The target, a YbaK/aminoacyl-tRNA synthetase-associated domain-containing protein from *Peptoclostridium* sp. (possibly one domain of a longer chain): MLENSIDAEQFVYEDICHSAEDAAVAAGTTLENIVKNICLVDPEGNLIVAILKGDDKFDLKKITEFLSIKKLKTATPEQILEKTGYICGGVPSFSYPATFIIDSRVMESDCVFTGGGSQFSLVKISPKVLQEANSGKIVDIRK

The starting binder, a 65-residue minibinder: SYFDLVEEFIVEFDGDRYKVEVYHLKGTDMYYLFIMNITEKDWFELSIFDGDEKAEDRLEYVLSR

In silico complex, binder last:
């Protein structure tokens, strides 16, 4: 269970969400209302989480330019578990230390669904509350 | 370590090259397909499946949808 001080609603399902598409079906919504938490690591091992709508592609150059760094790599499942405390596929947009970057299009929705802490769970949350929970920076990082 | 990397390869699909990694969560029947477009460096996908499904079938589904 995620921290109860966050104004959000958790949903738990009988079957796993294999992908963002399955998550959208389970939630009765579309990919544009799902956010994905792309876990990246810098050369020093710091976790960066890029948060985008499920139907958007990220622009790695925009991310590295915003952070003023030269290189980011996708985190391995082991790194994700170690740094977030969550198994990949279930990582929420908050409740662990990271640099959070929120794509500006995410802020356009009234509510979104993000990872709920396991492959069986989603959290419905407004983008404003999501940003408050993770102290994320709003940046145009999509293609 | 909690995961084993059980497959790793590059595929070409629709003119782009993709790096594919398949991880197994030890002690479970859970597998994690990581796919990244390494031509454009703009797309990453995670897809979860169990041992009753082949990684190749999951990959084809992900790339062709």
């Amino acid at each position: 269970m995620l921290e109860n001080s966050i104004d959000a609603e958790q949903f738990v399902y009988e079957d796993i969400c294999h992908s963002a598409e399955d998550a959208a079906v389970a939630a009765g919504t579309t990919l544009e209302n799902i956010v994905k938490n792309i876990c990246l690591v810098d050369p020093e091992g710091n976790l960066i989480v890029a948060i985008l709508k499920g139907d958007d592609k990220f622009d790695l150059k925009k991310i590295t330019e915003f952070l003023s760094i030269k290189k980011l790599k996708t985190a391995t499942p082991e790194q994700i578990l170690e740094k977030t405390g969550y198994i990949c596929g279930g990582v929420p947009s908050f409740s662990y230390p990271a640099t959070f970057i929120i794509d500006s299009r995410v802020m356009e929705s009234d509510c979104v669904f993000t990872g709920g802490g396991s492959q069986f769970s989603l959290v419905k949350i407004s983008p404003k509350v999501l940003q408050e929970a993770n102290s994320g920076k709003i940046v145009d990082i999509r293609k | 370590s909690y995961f084993d990397l059980v497959e790793e390869f590059i595929v070409e699909f629709d003119g782009d090259r993709y790096k594919v990694e398949v991880y197994h969560l030890k002690g479970t029947d859970m597998y994690y397909l990581f796919i990244m477009n390494i031509t454009e460096k703009d797309w990453f996908e995670l897809s979860i499946f169990d041992g009753d499904e082949k990684a190749e079938d999951r990959l084809e589904y992900v790339l062709s949808r």

The site on the target was a mixed surface. Its greasy part was formed by Pro77 and Leu81 on a helix, with Ile87 and Cys88 in a nearby loop. Ile16, His18 and Gln119, all in loops, made a more polar neighbourhood, and Phe58 and Thr74 lay in another stretch. Charge came from Glu21, Glu78 and Lys143. The binder covered this surface mainly with its β-strands. Phe3, Leu25, Tyr32, Phe34 and Leu46 faced the greasy part, Ile48 lay by His18, and Glu40 and Asp42 met Lys143. At the far end of the chain, Arg65 paired with Glu21.

The structures and binding outcomes described here all came from a structure prediction model; none was measured in the laboratory. Each design changed the running best, and a mutation was carried forward only if the result was predicted to bind better.

### Phe3Ala

Against the running best, here the starting binder, Phe3Ala was predicted to lose on binding by a wide margin. Phe3, on the binder's first strand, had lain against the target's Pro77, Glu78, Leu81, Ile87 and Cys88, and its backbone had hydrogen-bonded to Glu78. Ala3 kept only Pro77. Binder residues Leu25 and Tyr32 also lost their contact with Ile87, while new contacts from Ser1 and Tyr2 did not make up the difference. The likely reason is size: a methyl group is too small to cover this greasy patch. The starting binder remained the running best.

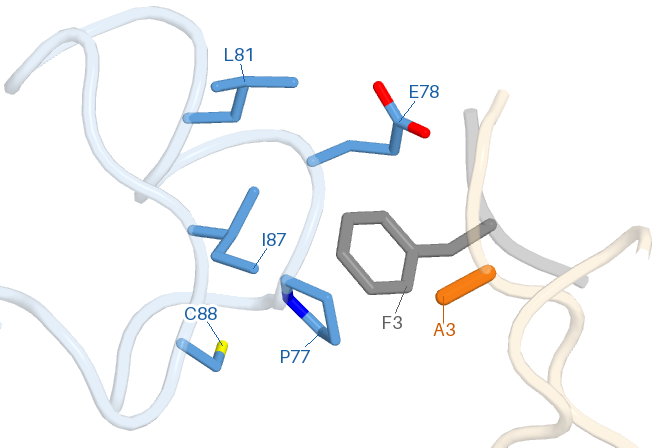
Close-up of Phe3Ala with target residues Pro77, Glu78, Leu81, Ile87 and Cys88; the old side chain is gray, the new one orange and the target's residues blue. These views use one predicted model apiece and draw its polar contacts as dashes; the text counts only contacts that most of the models share.

### Phe34Gln

Versus the running best, Phe34Gln was predicted to bind better. Phe34, on the binder's third strand, had touched the target's Pro77, Ile80 and Cys88. Gln34 touched only Pro77, and Phe3 of the binder lost its contact with Ile87. The design therefore improved in the model while making fewer contacts, which the contacts themselves do not explain. One tentative inference is that a polar side chain is more at ease here than an aromatic ring. Phe34Gln was carried forward into the running best.

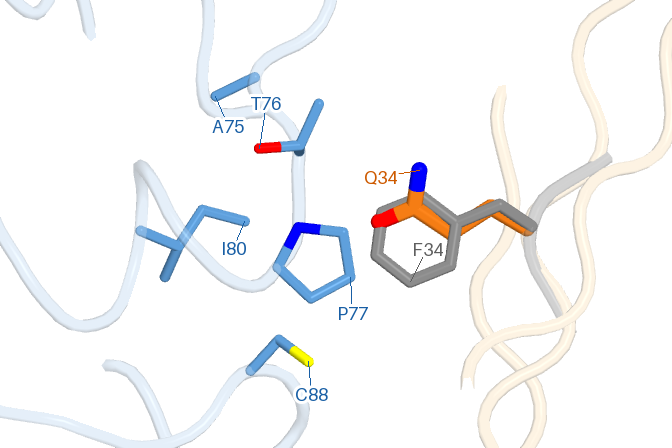
Close-up of Phe34Gln with target residues Ala75, Thr76, Pro77, Ile80 and Cys88.

### Tyr2Phe

From what the model said, Tyr2Phe likely had no real effect on binding. Tyr2 sits in the loop leading into the binder's first strand. Before and after the mutation, residue 2 lay against the target's Glu78 and Leu81, and its backbone hydrogen-bonded to Glu78. Only the hydroxyl group was removed, and it had made no hydrogen bond to the target, so its loss probably cost little. The running best was unchanged.

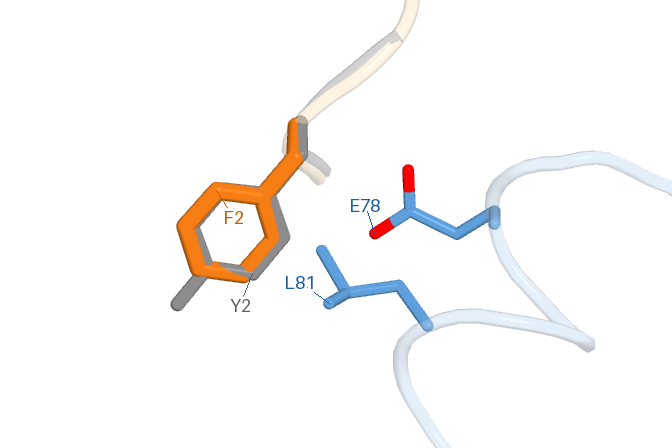
Close-up of Tyr2Phe with target residues Glu78 and Leu81.

### Leu46Phe

Against the running best, Leu46Phe was predicted to lose on binding. Leu46, on the binder's fourth strand, rested on the target's Cys88. Phe46 kept that contact and added Gly89, so the list of contacts grew while the prediction worsened. Contacts alone do not account for this, though the larger ring may simply be too bulky for the space. Leu46 stayed in the running best.

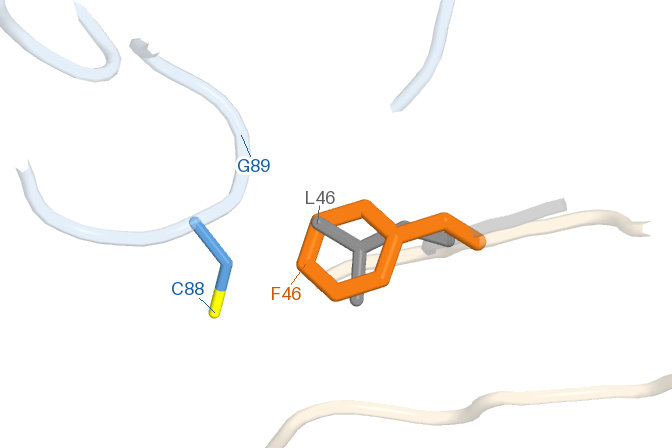
Close-up of Leu46Phe with target residues Cys88 and Gly89.

### Asp42Leu

Versus the running best, Asp42Leu was predicted to bind much worse. Asp42, in a binder loop, had formed a salt bridge with the target's Lys143, shared a backbone-to-backbone hydrogen bond with Phe58 and touched Lys57. Leu42 still touched Lys143 and picked up Asp59, but the salt bridge and the hydrogen bond to Phe58 were gone. The backbone hydrogen bond from the binder's Glu40 to Lys143 disappeared too. The simplest inference is that leucine offers no negative charge to answer the lysine. Asp42 was retained.

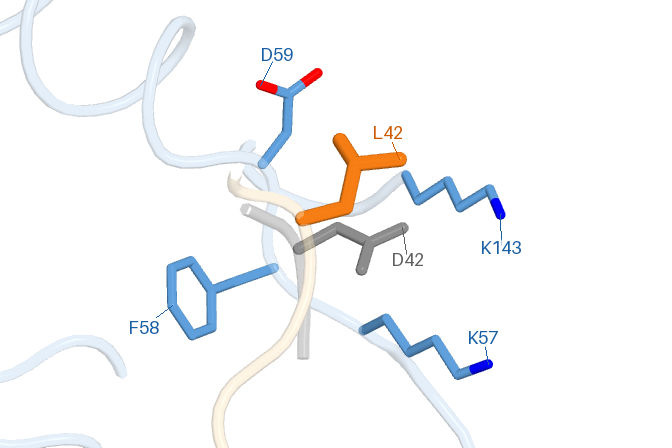
Close-up of Asp42Leu with target residues Lys57, Phe58, Asp59 and Lys143.

### Met30Phe

From what the model said, Met30Phe likely had no real effect on binding. Met30, on the binder's third strand, had made only marginal contact with the target's Ile16 and Gln119. Phe30 settled more firmly against Ile16, and the binder's Phe3 regained contact with Ile87. Neither gain improved the prediction. Both side chains are large and greasy, which probably explains why they were interchangeable beside an isoleucine. Met30 remained in the running best.

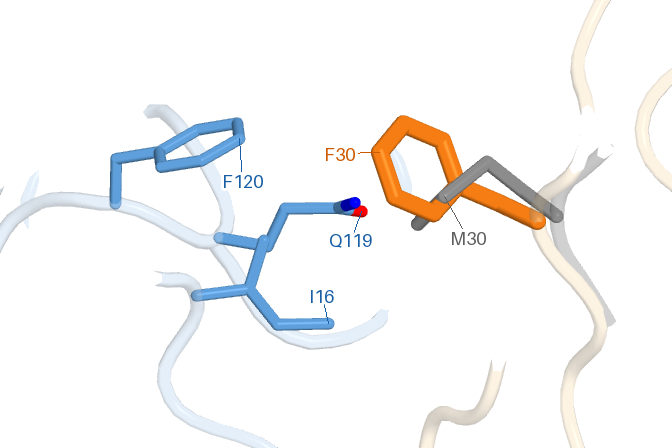
Close-up of Met30Phe with target residues Ile16, Gln119 and Phe120.

### Leu46Ser

Against the running best, Leu46Ser was predicted to lose on binding. This was a second mutation at the fourth-strand position facing the target's Cys88. Ser46 made only glancing contact with Cys88 and His18. Nearby, the side chain of the binder's Ser47 hydrogen-bonded to the backbone of His18, and Arg58 came to rest on His18, yet neither offset the predicted loss. Serine is probably too small and too polar to replace leucine's greasy contact. With phenylalanine also predicted worse, leucine was the best of the three side chains seen here, and it stayed.

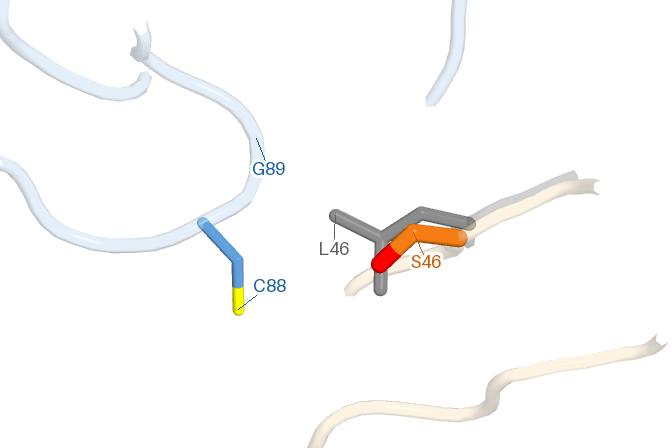
Close-up of Leu46Ser with target residues Cys88 and Gly89.

### Phe49Leu

Versus the running best, Phe49Leu was predicted to bind worse. Phe49, near the end of the binder's fourth strand, only grazed the target's His18, and Leu49 did the same. The neighbouring Asp50 even gained a contact with His18. Nothing at the interface explains the drop. The ring may matter more inside the binder than against the target, but the contacts cannot confirm that. Phe49 was kept.

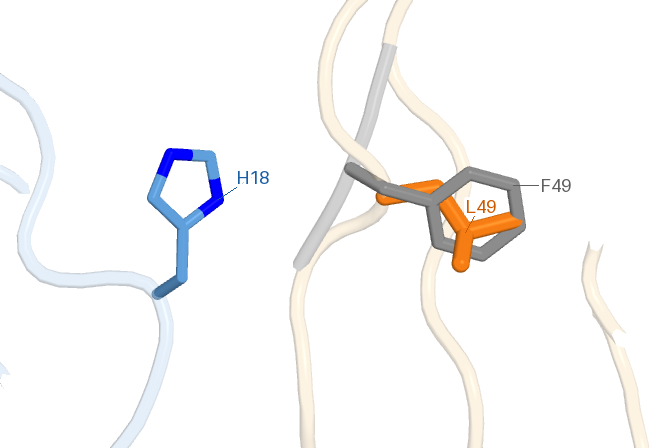
Close-up of Phe49Leu with target residue His18.

### Leu25Ile

From what the model said, Leu25Ile likely diminished binding, and severely. Leu25, on the binder's second strand, had rested on the target's Ile87, whereas Ile25 held no steady contact with the target. Tyr2 lost its contact with Glu78. Tyr32 moved away from Gln119, gaining Pro77 and a side-chain hydrogen bond to the backbone of Cys88. Leucine and isoleucine are equally greasy and equal in size, so the difference probably lies in shape. Leu25 remained in the running best.

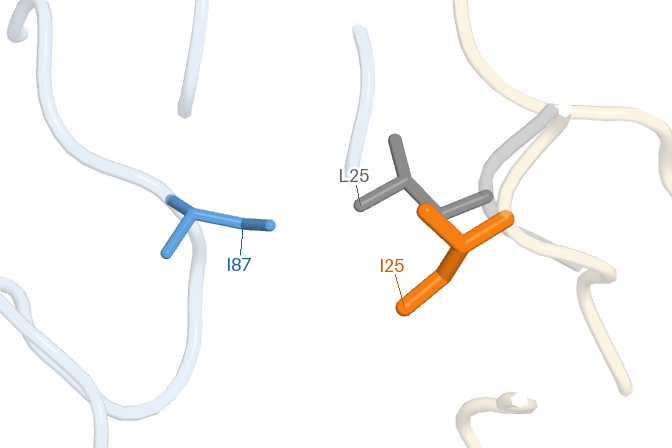
Close-up of Leu25Ile with target residue Ile87.

### Trp43Leu

Against the running best, Trp43Leu was predicted to lose on binding by a wide margin. Trp43, at the start of the binder's fourth strand, had lain against the target's Lys57. Leu43 gave up that contact and merely brushed Phe58, and the adjacent Asp42 lost Lys57 as well. A reasonable inference is that the broad tryptophan ring covered the lysine in a way the smaller leucine could not. Trp43 was retained.

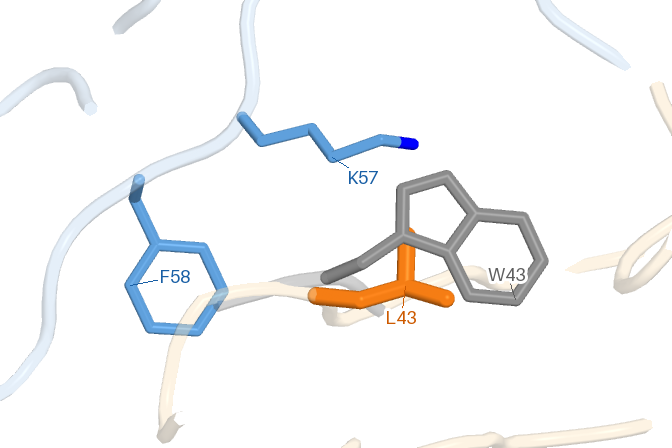
Close-up of Trp43Leu with target residues Lys57 and Phe58.

### Phe44Val

Versus the running best, Phe44Val was predicted to bind about equally well. Phe44, on the binder's fourth strand, had touched the target's Phe58 and Thr74. Val44 left both and met Ile38 instead. Two neighbours also lost contacts, Gln34 with Pro77 and Met36 with Phe58. That the prediction held steady suggests this spot needs a greasy side chain but not necessarily a large one. Phe44 stayed in the running best.

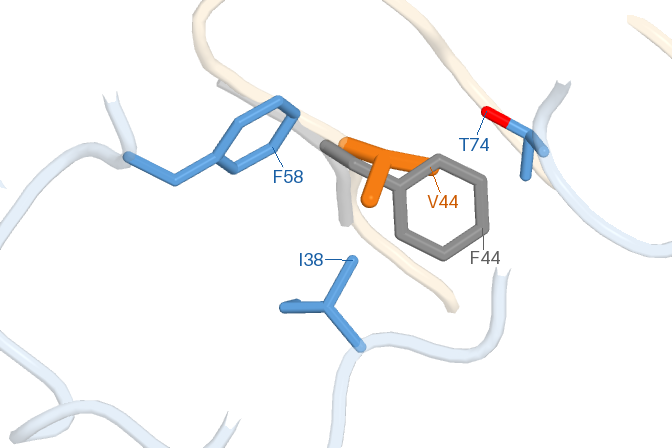
Close-up of Phe44Val with target residues Ile38, Phe58 and Thr74.

### Tyr32Leu

From what the model said, Tyr32Leu likely diminished binding by a large amount. Tyr32, on the binder's third strand, had touched the target's Ile87, Cys88 and Gln119, and had hydrogen-bonded to Gln119. Leu32 kept only Cys88, and a new contact between the binder's Met36 and Thr74 did not compensate. Leucine has neither the ring nor the hydroxyl, and losing both probably hurt, though this mutation cannot say which mattered more. Tyr32 was kept.

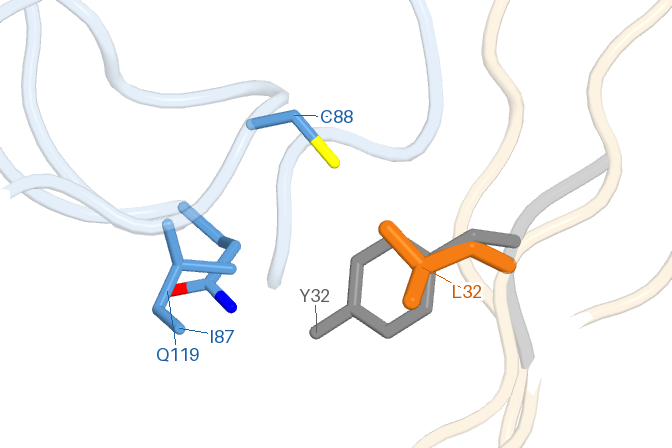
Close-up of Tyr32Leu with target residues Ile87, Cys88 and Gln119.

### Phe3Val

Against the running best, Phe3Val was predicted to lose on binding by a wide margin. Val3 still touched the target's Pro77 and Glu78, but it lost Leu81, Cys88 and the backbone hydrogen bond to Glu78. The effects spread to other binder residues: Leu25 and Tyr32 both lost Ile87, and Tyr2 gave up its own backbone hydrogen bond to Glu78. New hydrogen bonds from Ser1 to Glu78 and from the Tyr2 side chain to the backbone of Pro77 were not enough. Valine is greasy but probably too short to reach across the patch. Phe3 stayed.

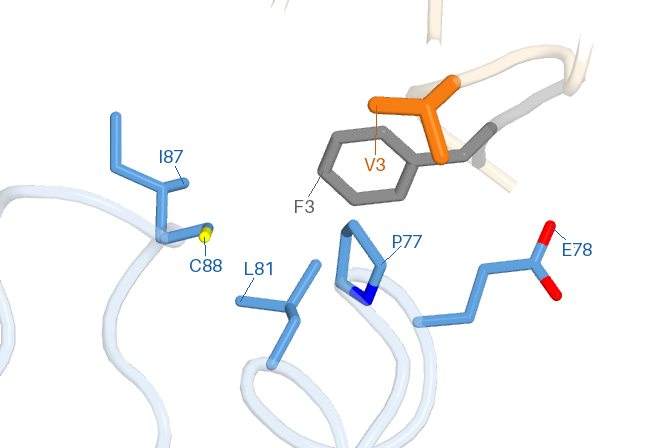
Close-up of Phe3Val with target residues Pro77, Glu78, Leu81, Ile87 and Cys88.

### Phe3Met

Versus the running best, Phe3Met was predicted to bind far worse. The model did not settle on a reliable placement for Met3, so there are no new contacts to compare with those of Phe3. Methionine is greasy and fairly long, but it has no ring. Taken with the alanine and valine designs, this suggests that the aromatic ring itself matters at position 3. The running best still carried Phe3.

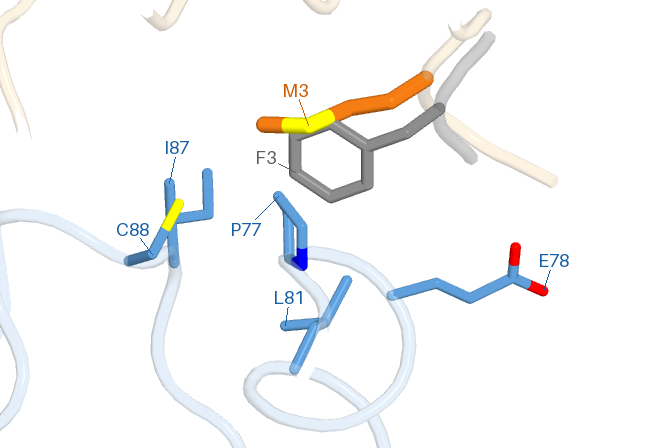
Close-up of Phe3Met with target residues Pro77, Glu78, Leu81, Ile87 and Cys88.

### Ile48Ser

From what the model said, Ile48Ser likely enhanced binding. Ile48, on the binder's fourth strand, had touched the target's Ile16, His18 and Gln119, while its backbone hydrogen-bonded to His18. Ser48 kept the backbone hydrogen bonds and gave up the greasy contacts, and its side chain hydrogen-bonded to His18 and Gln119. Nearby, the side chains of Gln34 and Ser47 gained hydrogen bonds to the backbones of Ala75 and His18. The likely reason is polarity: a small hydroxyl suits two polar neighbours better than isoleucine does. Ile48Ser joined Phe34Gln in the running best.

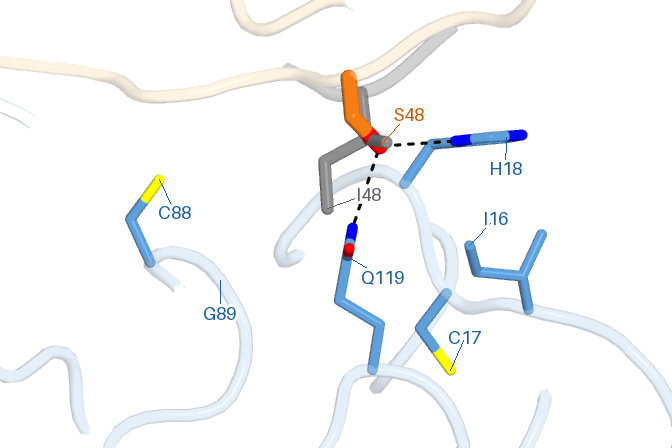
Close-up of Ile48Ser with target residues Ile16, Cys17, His18, Cys88, Gly89 and Gln119.

### Ser48Trp

Against the running best, Ser48Trp was predicted to lose on binding by a wide margin. Trp48 lay against the target's Ile16 and His18 and kept the backbone hydrogen bonds to His18, but the serine's side-chain hydrogen bonds to His18 and Gln119 were gone. The binder's Tyr32 also lost both its contact and its hydrogen bond with Gln119, while Phe3 gained Ile87. The bulky ring probably disturbed the polar arrangement around Gln119. Ser48 was retained.

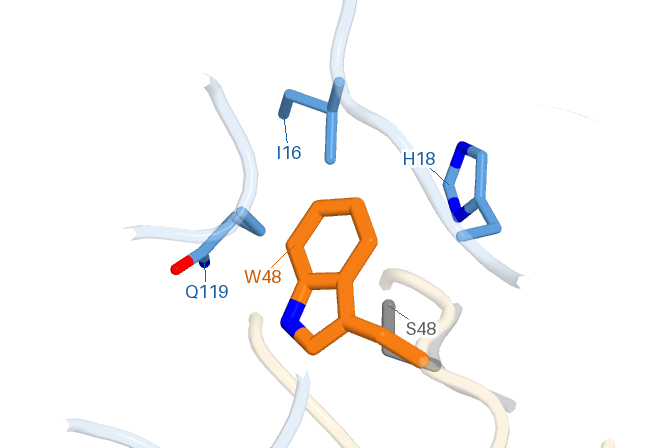
Close-up of Ser48Trp with target residues Ile16, His18 and Gln119.

### The final design

The best design overall was the starting binder with Phe34Gln+Ile48Ser, predicted to bind far better than the start: SYFDLVEEFIVEFDGDRYKVEVYHLKGTDMYYLQIMNITEKDWFELSSFDGDEKAEDRLEYVLSR

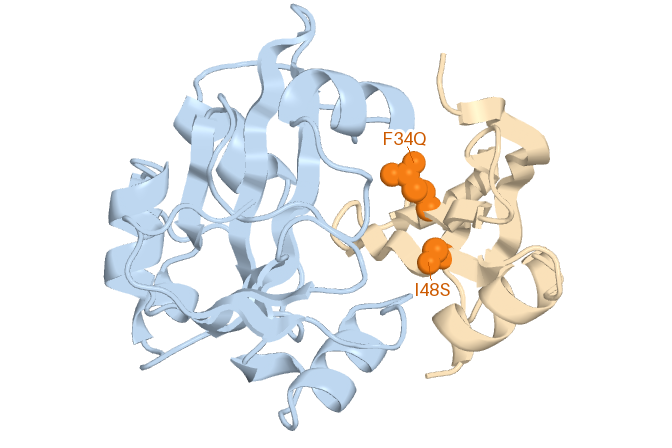
The whole final complex, with the target in pale blue, the binder in pale orange and the side chains that differ from the start as orange spheres.

### What this target wants from a binder

The predictions favor an aromatic anchor on the greasy patch of Pro77, Leu81 and Cys88. Phenylalanine at binder position 3 filled that role, and alanine, valine and methionine were all predicted far worse. Around it, the model favored leucine at position 25 against Ile87, and tyrosine at position 32, where it could reach both the greasy patch and Gln119. At position 46, facing Cys88, leucine was preferred to both a larger ring and a small polar group.

At the Lys57 and Lys143 edge, the predictions favor a negative charge at position 42 and a broad aromatic ring at position 43. Glu40 and Arg65 made salt bridges with Lys143 and Glu21, but neither was varied, so their importance is only presumed.

Around His18 and Gln119, a small polar side chain at position 48 was favored over both isoleucine and tryptophan. Glutamine was favored over phenylalanine at position 34, although the reason is less clear. More greasy contact was not always better on this surface.

Some positions were forgiving. Position 2 accepted tyrosine or phenylalanine, position 30 methionine or phenylalanine, and position 44 phenylalanine or valine. Phe49 is best left alone, even though its contacts do not show why.

The main things to avoid are shrinking the anchor at position 3, removing the charge that faces Lys143, and placing bulk beside Gln119.